The target is a TusA-related sulfurtransferase from Aquificota.

Target sequence: MAENLENINPDIVHDATGTYCPIPITELAKVVKQAKTGQIIELQADDEGAIQDVPAWCETTGNEYLGYIDEDGLLRFFVRKTQE

Starting antibody Fv, with heavy (HC) and light (LC) chains each numbered sequentially: VH: QVQLVQSGGEVKKPGASVKVSCKASGYTSTRDATSWVRQAPGQGLEWMGWIRLYDGKANYEQKFQGRVTMTTDTSTGTAYMELRSLTSDDTAVYYCARPLGGGRGGVGAPGFVVWGQGTTVTVSS VL: DIQLTQSPDSLAVSLGERATINCKSSQSLFFIYSGRNFLAWYQQKPGQPPKLLIYWASTRQSGVPDRFSGSGSGTDFTLTISSLQAEDVAVYYCQQALSLPLTFGGGTKVDIK

A model of the two together, with the target as the first chain:
Amino acid sequence: MAENLENINPDIVHDATGTYCPIPITELAKVVKQAKTGQIIELQADDEGAIQDVPAWCETTGNEYLGYIDEDGLLRFFVRKTQE
Amino acid sequence: QVQLVQSGGEVKKPGASVKVSCKASGYTSTRDATSWVRQAPGQGLEWMGWIRLYDGKANYEQKFQGRVTMTTDTSTGTAYMELRSLTSDDTAVYYCARPLGGGRGGVGAPGFVVWGQGTTVTVSS
Amino acid sequence: DIQLTQSPDSLAVSLGERATINCKSSQSLFFIYSGRNFLAWYQQKPGQPPKLLIYWASTRQSGVPDRFSGSGSGTDFTLTISSLQAEDVAVYYCQQALSLPLTFGGGTKVDIK
């Protein structure tokens, strides 16, 4: 059973809406680099390519993918920084 | 087929503001973003930011933060770019442009496939 | 920010001969999750907006003649005009779309020799 994403309070919210692949991911990478280990980042995007790319990025980089919420085309991705 | 038509050229004094319009005609996605790119005389291209037409969400290049406001009028399909506190360094042709579509349900490709005709803004005393 | 350096600044080529334009990026433009390089090429003639020629480093935009081709990967990219025509006299720009802010190369002016 997936974690209830609506109960997550992100430490950082980053808006990448209005962009296309790969920008949401390259923006996510920048934000995670500046974050402290353990912090939760909410990445906001509206390119559906991010649905596939965010979890792939997390798997490759070793950061924790918590899931996403689709709010009528606003995609809210939740990532926990677990790597230094 | 989307076409972008911009407002006419303007002459401004230092310290003034300019607001350039960019009207889309033809098919457009509600998720499409419009970028603004400027080109000073004899110079290269400079990306200023972009705005999503459906809800007016904007992202500005850091150089222009605080001086630029991008807005939309979804009823007419028009994007606007206002640049404030003009100096002579702001003399340029201002373009609106859109990437090859992606929007909801698709993967976009890099590059601006549709461009407005350009709006010349001249800032002089 | 990703900087793009074009070379040469200007180029004079005889009609029907090959023109080669280089673009070097300060960072790799290769995105491993899609396997693509996020670089575009534009042609701009005086008094006109830029026209998209190439995207994803090597994919030709619809309506662009076959004599235009893009190649390269990572940090080094090339636009080639295999047989220069009179209508190809223009300034050419590369542009990266990997990371914000979006940035352009300084341009390469191509003339008939």

All structures and binding effects described here are computed predictions, not measurements.

## Variant 1

What affinity change is expected from LC Y33F with LC S99D?

Prediction: None to speak of, so the starting design remains the running best. Without the hydroxyl, LC F33 still rests against target A56, W57 and T60. LC D99 gains a hydrogen bond to target T26 and a salt bridge to K30, but repulsion from nearby E27 may offset them.

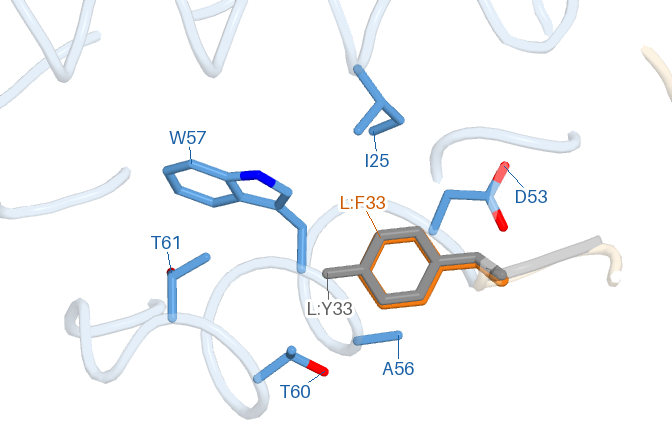
LC Y33F near target A56, W57 and T60, with the old side chain gray, the new one orange and target residues blue. Here and below, any dashes link polar atoms that lie close in one sampled model; the description keeps to bonds found in a majority of the models.

## Variant 2

Would HC R52T with LC L100E make the antibody bind any differently?

Prediction: Yes, far more weakly. Beforehand, HC R52 touches target T17, while LC L100 meets target I23 and K30. Placing a charge beside hydrophobic I23 could be costly, but the variant yields no reliable pose to inspect.

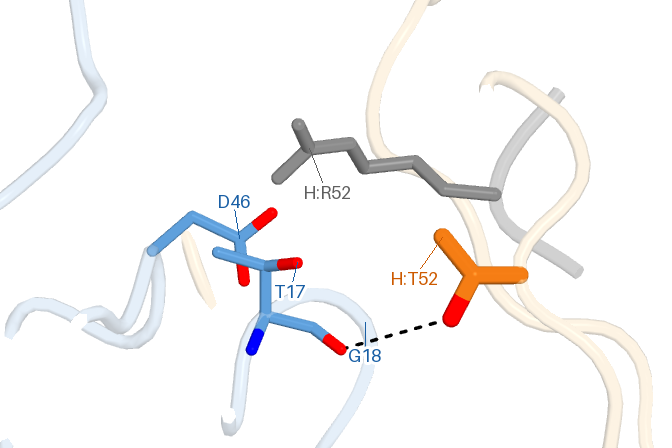
HC R52T with target T17, G18 and D46.

## Variant 3

Do you think LC Y33F with LC A97L pushes affinity up or down?

Prediction: Sharply up, and both substitutions enter the running best. LC F33 keeps target A56 and W57 but leaves T60, while LC L97, like the alanine, only grazes target P22 and I23. The pose shifts: HC W50 now meets target Y20 and hydrogen-bonds to the G18 backbone, as HC R31, P99 and R104 lose contacts. This reseating may explain the gain.

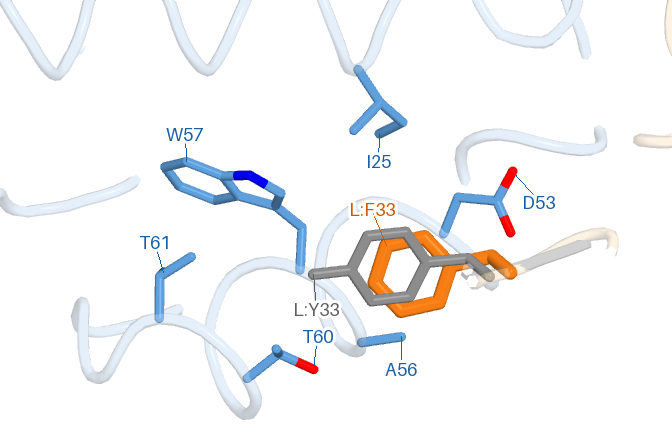
LC Y33F with target A56, W57 and T60.

## Variant 4

How, does HC R31K with HC A109M change binding?

Prediction: It boosts binding, and both are carried forward. HC R31 has no lasting contact, whereas K31 hydrogen-bonds through its backbone to target Y20. HC M109 keeps alanine's contact with Y20 and adds a hydrogen bond between its backbone and that of target C21. Either may help secure this target loop.

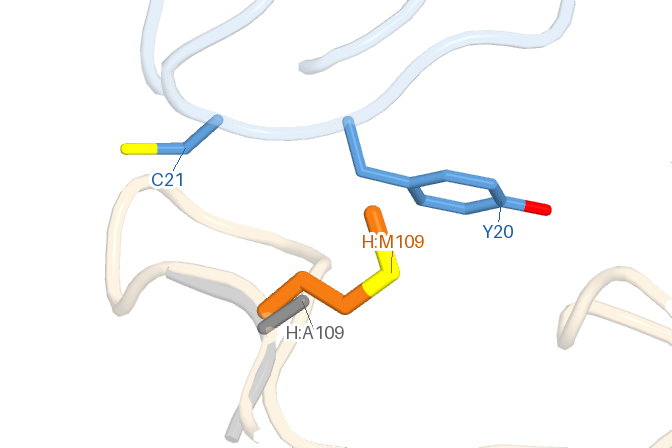
HC A109M beside target Y20 and C21.

## Variant 5

After LC F31L, does the antibody bind more or less avidly?

Prediction: Far less avidly, it seems. In the first LC binding loop, F31 lies against target C21, P22 and I25, while leucine scarcely reaches P22. The broad aromatic ring apparently covers this hydrophobic patch in a way that new contacts from HC M109 and LC F33 cannot replace.

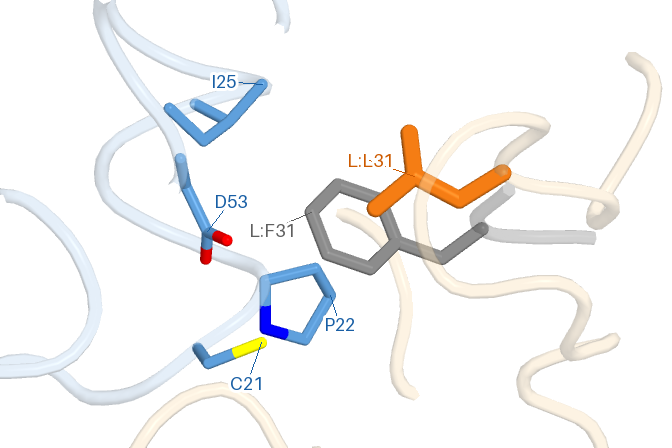
LC F31L with target C21, P22 and I25.

## Variant 6

What is the expected affinity change for LC F33M with LC S99D?

Prediction: A decrease. LC M33 retains target A56 and W57 and adds D53. At LC 99, a hydrogen bond to target K30 becomes a salt bridge, with the aspartate close to acidic E27. Either methionine's flexibility or charge repulsion could be responsible.

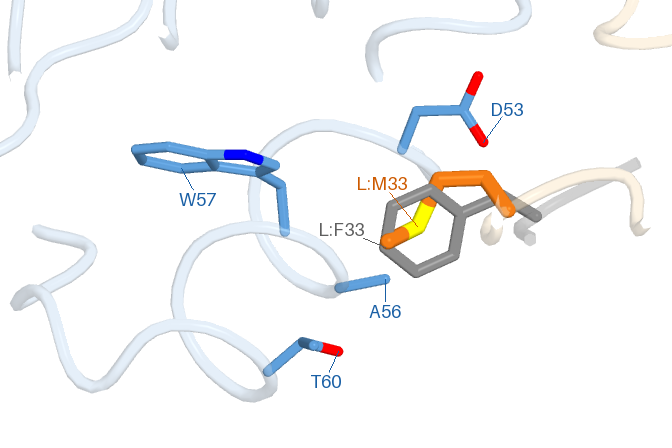
LC F33M beside target D53, A56 and W57.

## Variant 7

Would HC D32G with HC R104G bind any differently from the running best?

Prediction: Yes, more weakly. HC 32 only brushes target Y20 either way, but glycine at HC 104 forfeits a salt bridge to target E48. HC A33 also loses its backbone hydrogen bond to Y20. These losses, perhaps with looser loops, plausibly explain the decline.

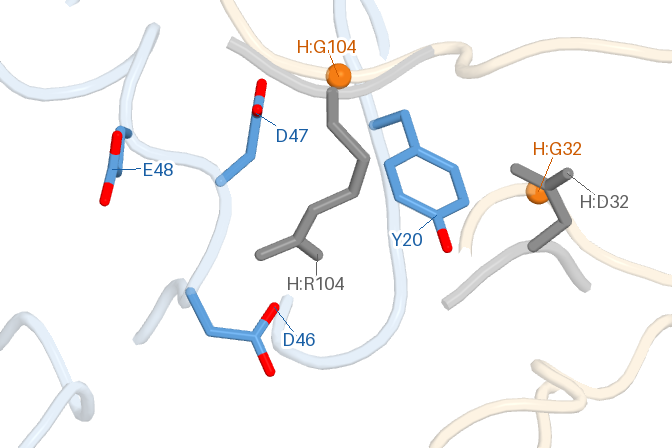
HC R104G and HC D32G with target Y20, D47 and E48.

## Variant 8

In your view, does HC R52K move affinity up or down?

Prediction: Neither direction, it seems, so arginine stays. Lysine trades the salt bridge with target D46 for one with D15 and leans on G18. With an acidic partner available to either side chain, the exchange may roughly balance.

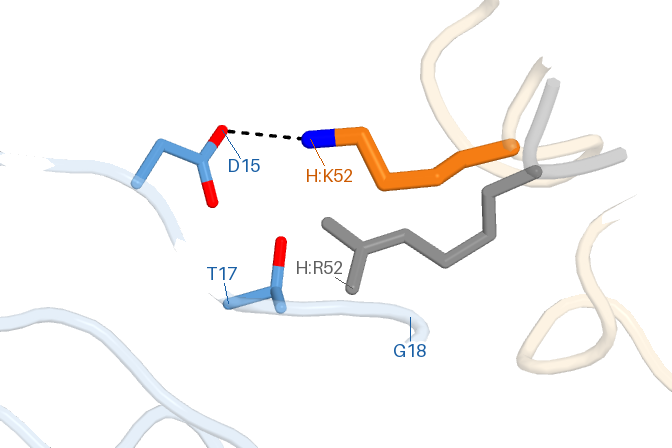
HC R52K near target D15, T17 and G18, with the old binder overlaid on the new pose.

## Variant 9

Briefly, what does HC A33W with HC R52N do to binding?

Prediction: It erodes binding. HC W33 gives up alanine's packing and backbone hydrogen bond with target Y20, engaging T19 and the G18 backbone instead. Neutral HC N52 touches target G18 but loses the D46 salt bridge. The new contacts seem a poor exchange.

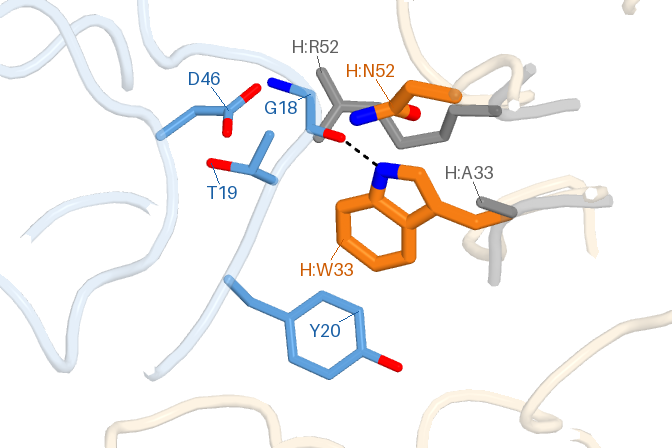
HC R52N and HC A33W with target G18, T19, Y20 and D46.

## Variant 10

After HC M109I and HC V113D, is binding more or less avid?

Prediction: Apparently neither, and the running best stands. HC I109 still lies against target Y20 but lacks the backbone bond to C21, suggesting that bond is dispensable. HC 113 makes no lasting target contact as either residue.

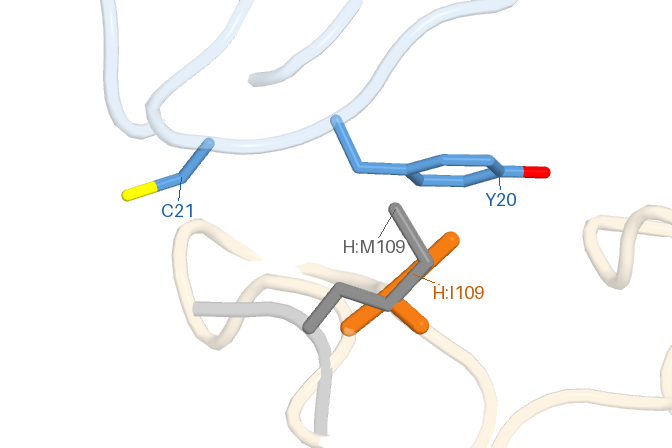
HC M109I beside target Y20 and C21.

## Variant 11

What affinity change should we expect from HC G105Q with LC F38L?

Prediction: A decrease. The HC G105 backbone hydrogen-bonds to target D47, whereas glutamine finds no stable partner. LC L38 keeps phenylalanine's contact with target P22. Glycine may permit a backbone shape that reaches D47, though losing the aromatic ring could also matter.

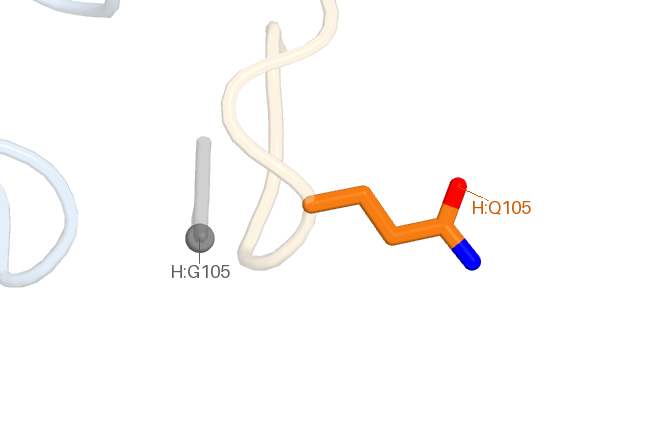
HC G105Q with the old binder overlaid on the new pose and no target residue near enough to draw.

## Variant 12

Would LC F31G with LC L97Y leave binding any different?

Prediction: Yes, much weaker. Glycine removes the LC F31 contacts with target C21, P22 and I25, and LC Y97, like leucine, only skims target P22 and I23. Given variant 5, the missing ring at LC 31 is the likelier cause.

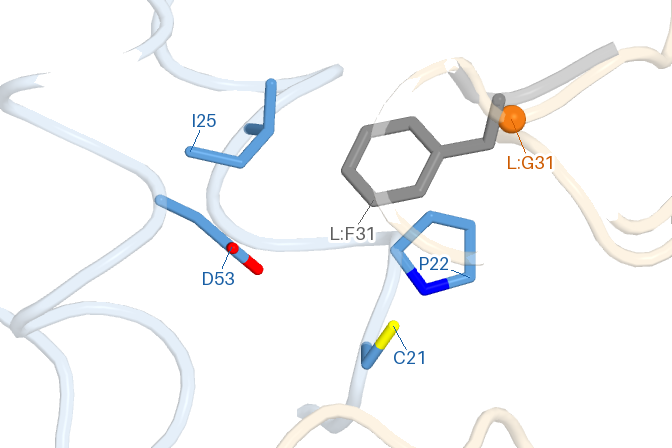
LC F31G with target C21, P22 and I25.

## Variant 13

Would you say HC A33S with LC F31R sends affinity up or down?

Prediction: Steeply down. The original residues hold target Y20 and the C21, P22 and I25 patch, respectively. Charged arginine probably suits that patch poorly, but no dependable pose emerges to show the new contacts.

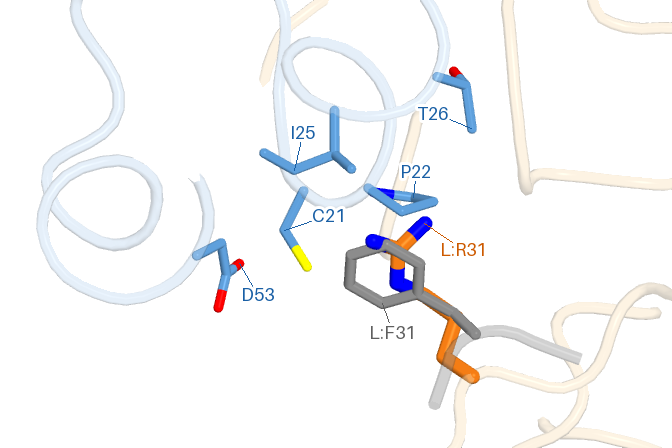
LC F31R overlaid on the earlier design's pose, near target C21, P22 and I25.

## Variant 14

In short, how does LC L97A with LC L100W alter binding?

Prediction: It weakens binding. LC W100 keeps leucine's contacts with target I23 and K30 and adds T19, while LC 97 remains marginal. Elsewhere, HC A33 loses its backbone bond to target Y20. Either size change might disturb how the antibody sits.

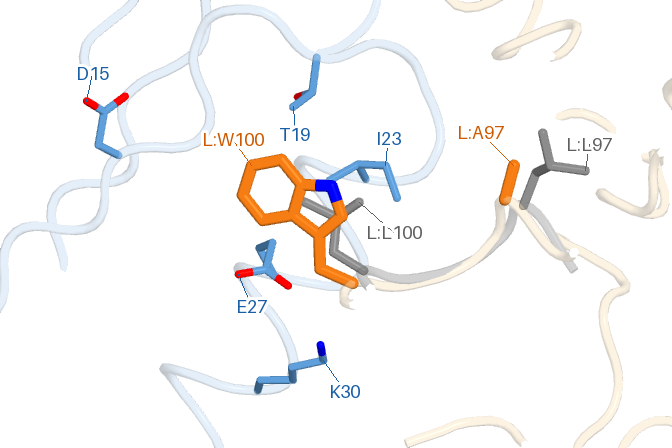
LC L100W and LC L97A with target T19, I23 and K30.

## Variant 15

With LC L98F, does the antibody hold its target more or less avidly?

Prediction: More avidly, it seems, making this the running best. In the third LC binding loop, F98 preserves leucine's packing against target P22 and T26 and its backbone hydrogen bond to T26. LC F31 also reaches target D53. The larger ring may fill the same site more snugly.

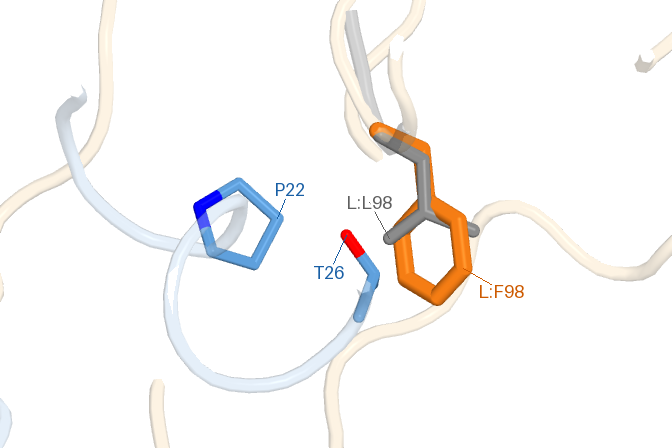
LC L98F beside target P22 and T26.

## Variant 16

What is the expected effect on affinity of HC G108T with LC S99D?

Prediction: A large decrease. HC T108 presses against target C21, which glycine hardly meets. LC D99 again replaces serine's hydrogen bond to target K30 with a salt bridge, close to E27. LC F98 loses its backbone bond to target T26, and HC R104 leaves target Y20. Crowding, repulsion or both may be responsible.

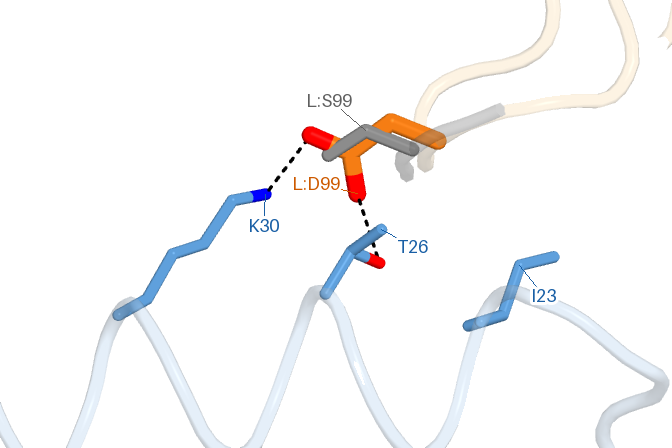
LC S99D with target I23, T26 and K30.

## Variant 17

Would HC A33L bind any differently from the running best?

Prediction: No, essentially no differently, so alanine stays. Leucine still contacts target Y20 but loses the backbone hydrogen bond. New contacts from HC R52 to target Y20 and HC M109 to target I23 may offset this and other losses at HC W50 and R104.

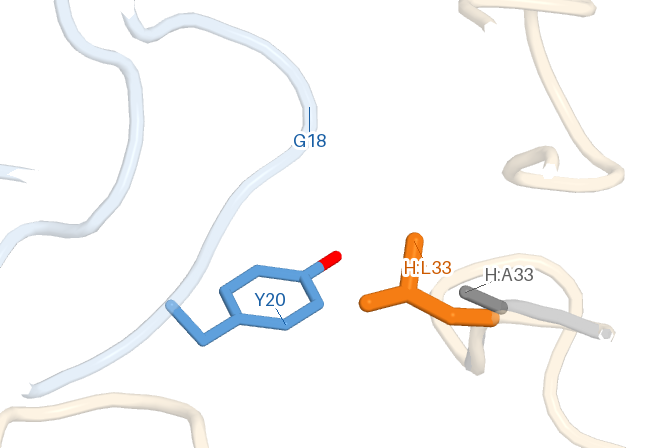
HC A33L beside target G18 and Y20.

## What this target wants

The overall best is variant 15, carrying HC R31K and A109M with LC Y33F, A97L and L98F. It is predicted to bind far better than the starting design, with a confidently modelled interface.

Final sequence: VH: QVQLVQSGGEVKKPGASVKVSCKASGYTSTKDATSWVRQAPGQGLEWMGWIRLYDGKANYEQKFQGRVTMTTDTSTGTAYMELRSLTSDDTAVYYCARPLGGGRGGVGMPGFVVWGQGTTVTVSS VL: DIQLTQSPDSLAVSLGERATINCKSSQSLFFIFSGRNFLAWYQQKPGQPPKLLIYWASTRQSGVPDRFSGSGSGTDFTLTISSLQAEDVAVYYCQQLFSLPLTFGGGTKVDIK

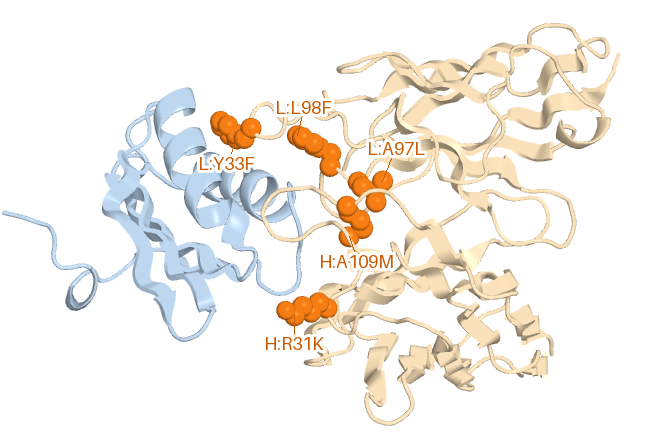
The final complex, with the target pale blue, the binder pale orange and side chains that differ from the start as orange spheres.

The predictions favor aromatic cover around target P22. The clearest evidence is for phenylalanine at LC 31, against target C21, P22 and I25, and at LC 98, against P22 and T26: each outperforms leucine in a single substitution. LC F38 also meets target P22, LC L100 covers I23, and LC F33 rests on helical A56 and W57. LC L97 accompanies a large predicted gain despite little direct contact.

Around target Y20, the favored design combines packing from HC A33, W50 and M109 with backbone hydrogen bonds from HC K31 and A33. Leucine appears tolerable at HC 33, as does isoleucine at HC 109. Positive side chains meet the target's acids: HC R52 pairs with D46, HC K57 with D15 and HC R104 with E48. Lysine serves about equally at HC 52.

Above all, the predictions disfavor replacing LC F31. More tentatively, since the evidence comes from paired substitutions, they argue against acids at LC 99 or 100, removing the charge at HC 52 or 104, and replacing the glycines at HC 105 or 108. They favor preserving the hold on target Y20 and P22 over simply adding contacts.